Interviewer: Which surface of the target does the binder cover?

Designer: Mainly one face of a helix, along with an adjacent strand. The target is a STAS/SEC14 domain-containing protein from Corallococcus, possibly just one domain of it, and the binder is a nanobody. All structures and outcomes here are computed, not measured.

Interviewer: The target sequence is: MRFEPPDLLVATFSGQVTLEEARWMVGVYQEVFAGGPFYVIADVSHSSLPAEPRKYLSSTVRAEWTRAIVYVGADMGQRIITKALSVGMLFAGKEAGFDTVFLDSVEAGRAWVAAHRARSGKQRTG

The starting nanobody is: QVQLVESGGGLVQAEGSLRLSCLVSGDAFDFNTLGWYRQAPGKQREFVARIGLVRPIKYADSVRGRFTISKDNSKKTLYLQMGSLQPEDTAVYYCRLSNNDGYWGQGTQVTVSS

Modelled complex:
């Protein structure tokens, strides 16, 4: 997982995500959130999320940490799982209002994030 | 249970050097931002340096160029190499895990004589 300042995480997953990797991911999210809400681009095209790490993520990741999560290369089964994960985060979280997006490439994800950042920055008050 | 054990403090002359160590027990070392803070008598605790999981190392302006933070993942140990020490660096130095738990060490005294 790479941090791209000021507010972007880019990750590529390969194989089965382990509980140790999920714990490390949460540590990274918390570290980056110290600078404010952030974007994630996650390439999941060659990966799977077994039940144990999935449950850990849904119970520990907070919806207010992320402005949006972009999934790259998700098939239909992964889209169902990630939608359920996102709903779990919102149900357990204190705020709604982050976007979950499915795109075909990391480059498309970067373009989407740039556009979202520009819209959100121009619309913010305060 | 997470424990932080600091060592390496002591008395040193101005312009001298010290190396502080912080041994982190448990598995929290791998999942947290690690850092050093200090508290001089009569002052609030202040940030010194941090080393993240993915973010760049950061130093307080007052120590940049003189202090170096590092870690040894195999020994689960955080270090602070302090060079060009000045009397103003006199403080209790604290190790911290700053993500979830906000754990602090007990502190180690550094005293810099003129």

Numbering is sequential along each chain, with no antibody scheme. How do they meet?

Designer: In CDR1, the binder's D27 forms a salt bridge with target R23, and F31 rests against target E20, R23 and W24. CDR2 residues 53 to 55 cover target F3, W24, G27 and V28, and their backbone hydrogen-bonds to target E31, as does the binder's T33. CDR3 reaches target G27 and Q30. Each step makes substitutions in the best nanobody so far, the reference, and is compared with it.

Interviewer: The first step is V54I+R55L, in CDR2.

Designer: It ranks better and becomes the reference. Both positions keep their backbone hydrogen bonds to target E31. I54 stays on target W24 and V28 but leaves F3, which L55 touches as the arginine did. Binder L53 gains target W24, while T33 loses its hydrogen bond. Aliphatic side chains plausibly suit this hydrophobic patch, though neither substitution can be credited alone.

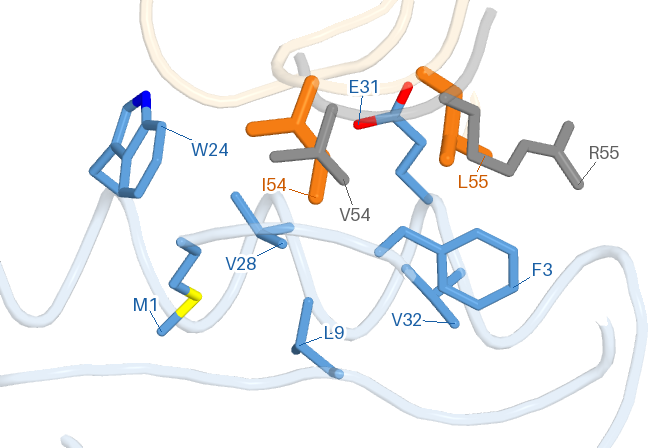
V54I+R55L near target F3, W24, V28 and E31, with old side chains gray, new ones orange and target residues blue. Throughout, dashed lines are the polar contacts of just the one model drawn; some don't hold up in repeat predictions, and the text doesn't count them.

Interviewer: What about T33K+L55F?

Designer: That ranks far worse. K33 now lies against target E31, which threonine only grazed, and F55 adds target V32 to the leucine's contacts. But binder L53 loses target W24, so the extra bulk may shift the loop.

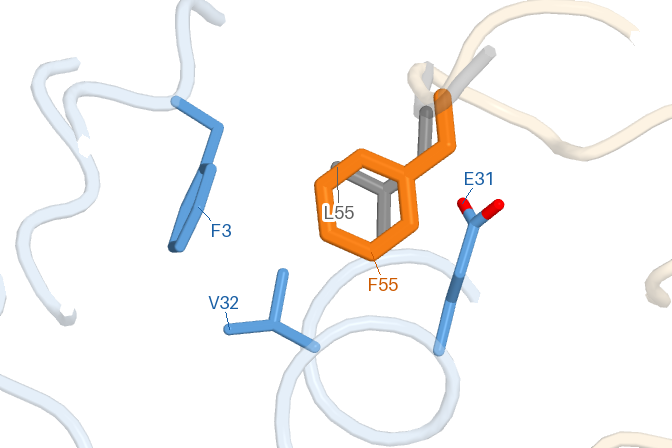
L55F beside target F3, E31 and V32.

Interviewer: And D27F+L53N?

Designer: A far poorer predicted binder. The model cannot place it reliably, so there are no new contacts to read. Phenylalanine cannot form the salt bridge to target R23, and asparagine puts a polar group where leucine covered target W24, G27 and V28. Either could be costly.

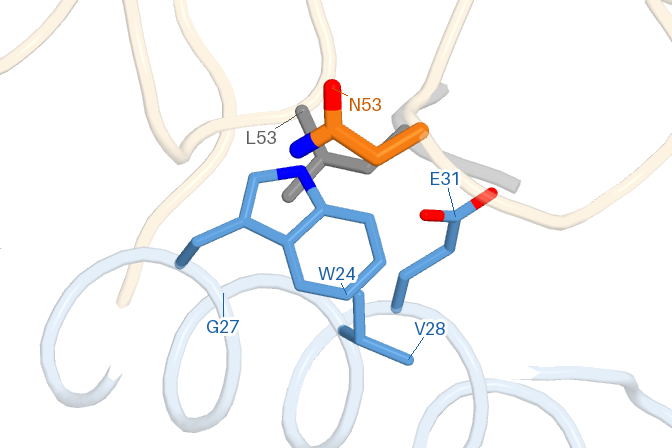
L53N with target W24, G27, V28 and E31.

Interviewer: How does D27R+L55Y fare?

Designer: It ranks far lower. R27 puts a positive charge near target R23, probably turning attraction into repulsion. Y55 adds contact with target V32 and a hydrogen bond to target R124, and binder T33 and N99 gain hydrogen bonds too, while L53 loses target W24. New hydrogen bonds do not guarantee a better prediction.

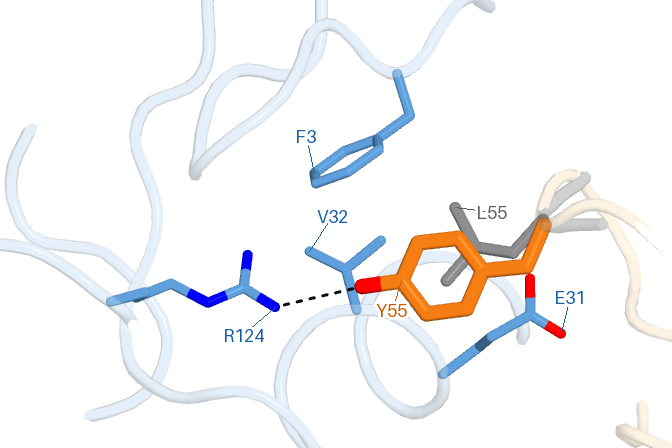
L55Y among target F3, E31, V32 and R124.

Interviewer: Next is L53V+D101Y.

Designer: This ranks far worse. V53 touches the same target residues as leucine, and CDR3 position 101 has no stable contact before or after. However, binder D27 trades its salt bridge with target R23 for a backbone hydrogen bond. That, or a looser fit of the shorter valine, may explain the drop.

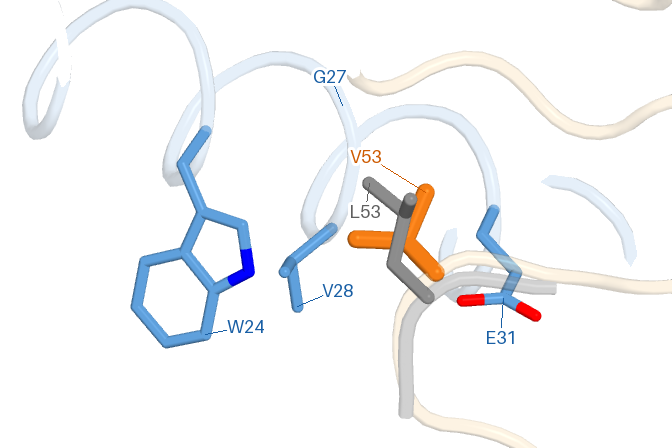
L53V against target W24, G27, V28 and E31.

Interviewer: What happens with I54V+N100E?

Designer: It ranks lower. V54 keeps the isoleucine's contacts with one carbon fewer, and binder T33 regains its hydrogen bond to target E31. In CDR3, N100 lies against target W65 in the reference, whereas E100 only brushes target Q30. Reduced packing at either position could be responsible.

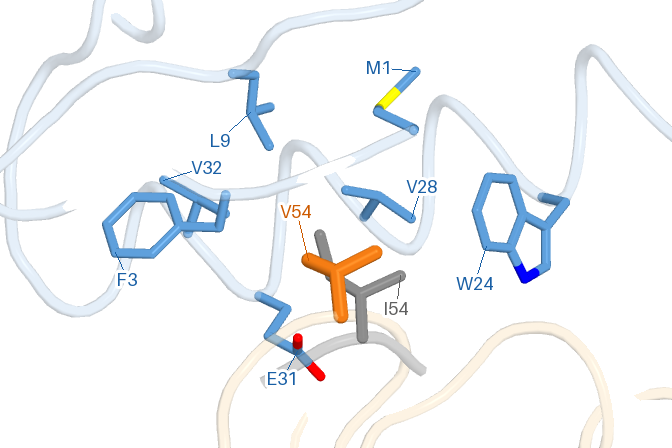
I54V near target F3, W24, V28 and E31.

Interviewer: Then D30N+K58E?

Designer: The result is a better predicted binder, and it becomes the reference. Position 30 in CDR1 only skims target W24 either way, and position 58 in CDR2 makes no lasting contact. Both substitutions change charge, but the contacts do not explain the gain.

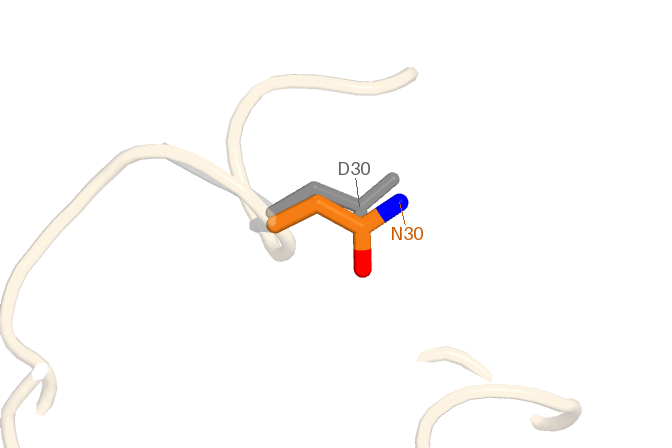
D30N, with no target residue close enough to be drawn.

Interviewer: And N100D+D101E, both in CDR3?

Designer: It ranks about the same, so the reference stays. Binder N100 hydrogen-bonds to target Q30 in this reference, and aspartate, similar in shape, does likewise. Position 101 remains without a steady partner.

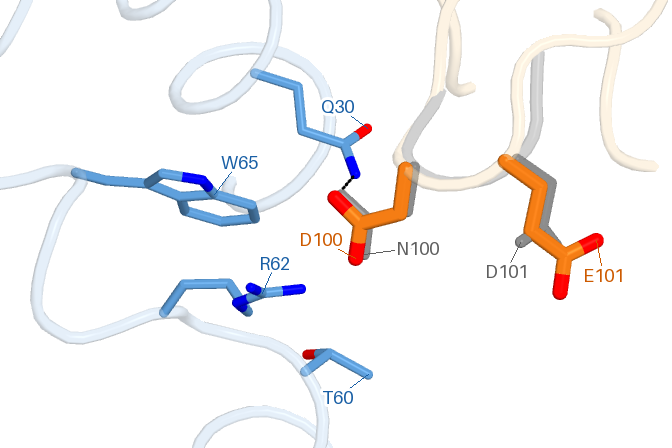
N100D+D101E with target Q30, T60, R62 and W65.

Interviewer: What does A28G+D101E do?

Designer: The ranking is essentially unchanged. Neither binder position holds on to the target before or after, which fits a tolerance for these small changes.

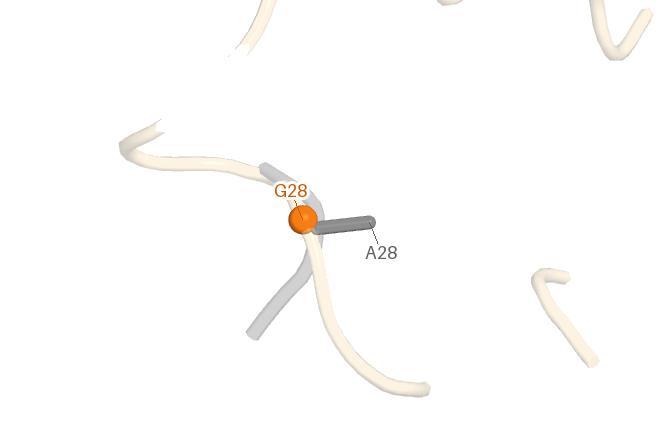
A28G, with no target residue near enough to show.

Interviewer: And A28G+N100D?

Designer: It ranks level with the reference and is not carried forward. G28 just grazes target R23, and D100 preserves the hydrogen bond to target Q30. All pairings of A28G, N100D and D101E come out alike, suggesting that each is roughly neutral.

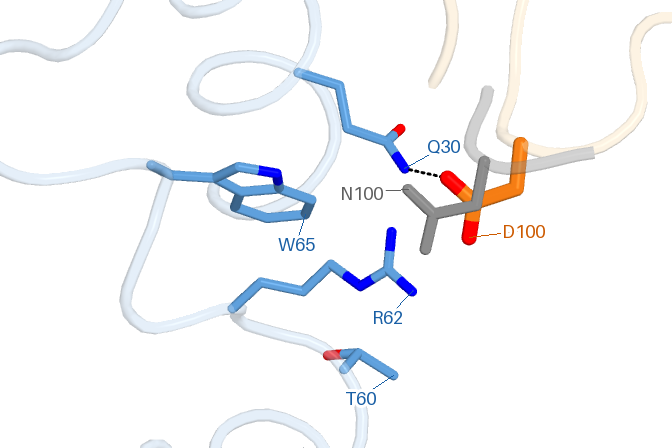
N100D near target Q30, T60, R62 and W65.

Interviewer: Now F31N+L55M.

Designer: That is a much poorer predicted binder. The binder's F31 spans target E20, R23 and W24, but asparagine reaches only R23. M55 keeps the leucine's contacts, binder T33 gains a hydrogen bond to target E31, and L53 loses target W24. Losing the ring's cover over that tryptophan is a likely cost.

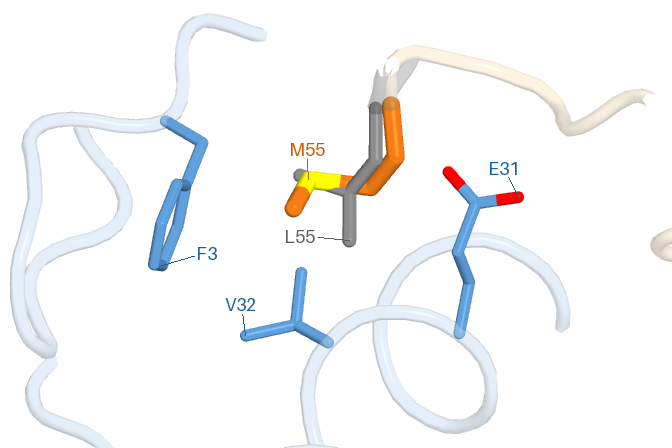
L55M beside target F3, E31 and V32.

Interviewer: How about T33P+L55R?

Designer: It ranks far lower. P33 presses on target E31, and the restored arginine keeps the leucine's contacts. Binder I54, though, leaves target W24 for M1, R2 and F3. Proline constrains the backbone and arginine brings charge back beside a hydrophobic patch, so either might displace CDR2.

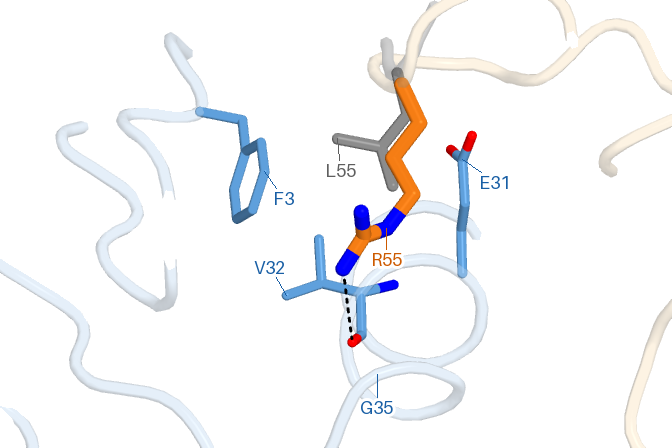
L55R with target F3, E31, V32 and G35.

Interviewer: And T33G+L55M?

Designer: This ranks worse. G33 hardly meets target E31, just like the threonine, and M55 retains target F3 and E31. The contacts offer no explanation, though both new residues are more flexible.

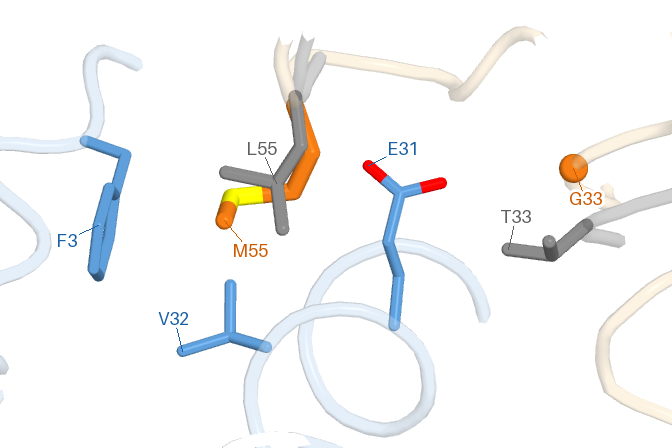
T33G+L55M near target F3, E31 and V32.

Interviewer: What comes of F31T+I54L?

Designer: A far poorer predicted binder. T31 keeps only target R23, giving up E20 and W24. L54 still touches target V28 and bonds to E31, but swaps W24 for M1. Binder N99 picks up target Q30. With both substituted residues off target W24, uncovering it seems the likeliest cause.

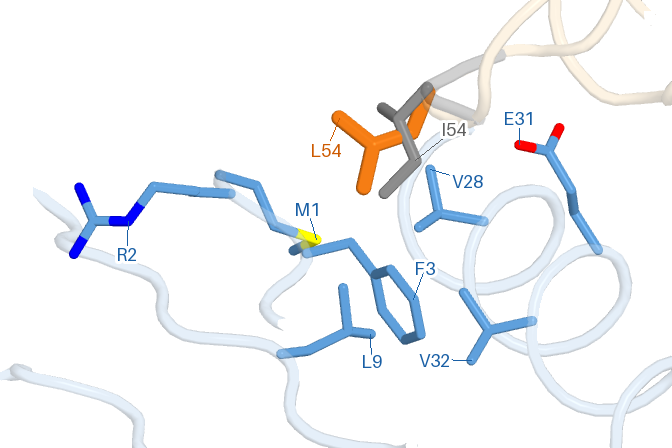
I54L among target M1, F3, V28 and E31.

Interviewer: Next, F31Y+G52R.

Designer: It ranks lower. Y31 keeps the phenylalanine's contacts with target E20, R23 and W24. R52 in CDR2 only brushes target E31, as glycine did, although binder T33 and L53 gain contacts with it. The added hydroxyl or the much larger arginine may fit poorly, but the contacts do not settle it.

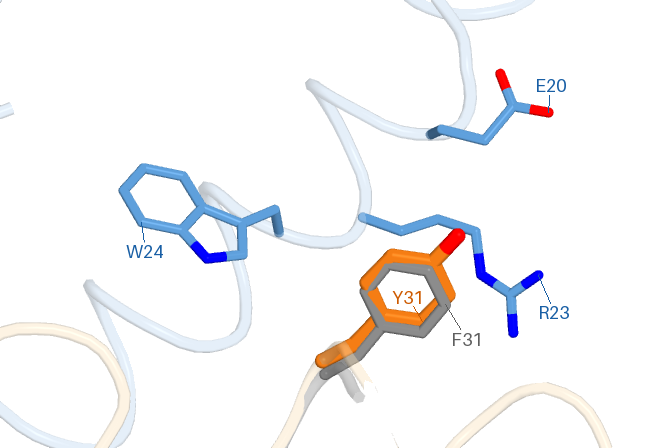
F31Y against target E20, R23 and W24.

Interviewer: And L53F+N99K?

Designer: It ranks far worse. F53 keeps the leucine's contacts and also leans on target E31, while K99 loses the asparagine's faint touch on target Q30. The ring may be too bulky against the helix, though the lysine could contribute.

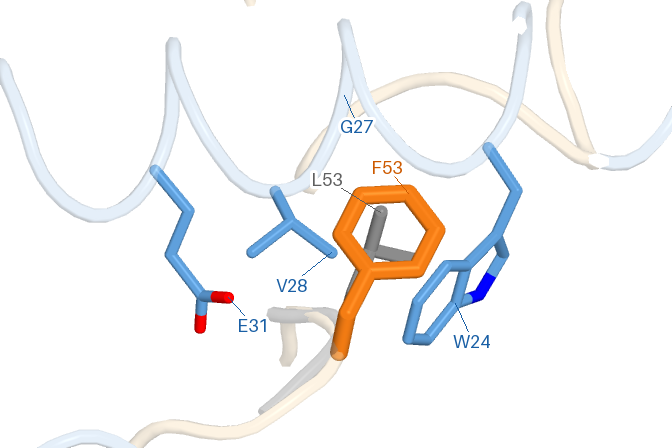
L53F with target W24, G27, V28 and E31.

Interviewer: Which design is best overall?

Designer: The one carrying V54I+R55L and D30N+K58E. It ranks far better than the start, and its predicted interface is moderately confident.

Its sequence is: QVQLVESGGGLVQAEGSLRLSCLVSGDAFNFNTLGWYRQAPGKQREFVARIGLILPIEYADSVRGRFTISKDNSKKTLYLQMGSLQPEDTAVYYCRLSNNDGYWGQGTQVTVSS

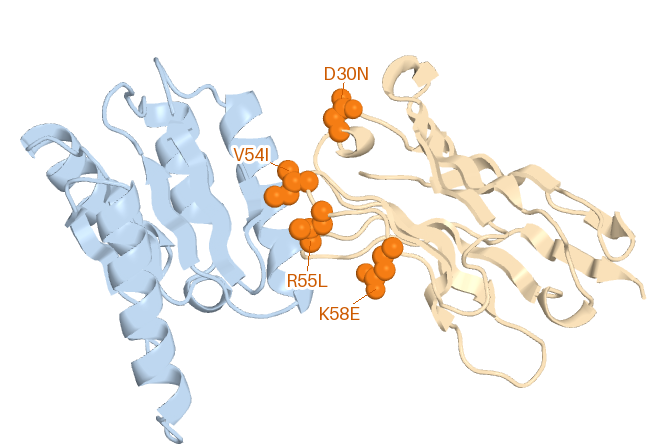
The final complex, with the target pale blue, the binder pale orange and side chains that differ from the start as orange spheres.

Interviewer: So what does this target want from a binder?

Designer: The predictions favor an acidic side chain at binder position 27, facing target R23, and phenylalanine at 31, across target E20, R23 and W24. In CDR2 they favor aliphatic L53, I54 and L55, covering target W24, G27, V28 and F3 while their backbone bonds to target E31. At binder position 100, asparagine or aspartate serves to hydrogen-bond with target Q30. N30 and E58 are favored as a pair, for unclear reasons.

Because substitutions come in pairs, the cautions are inferences. The predictions argue against positive charge facing target R23, small polar residues at binder position 31, aromatic rings at 53 or 55, replacing the binder's T33, and changes that pull CDR1 or CDR2 off target W24.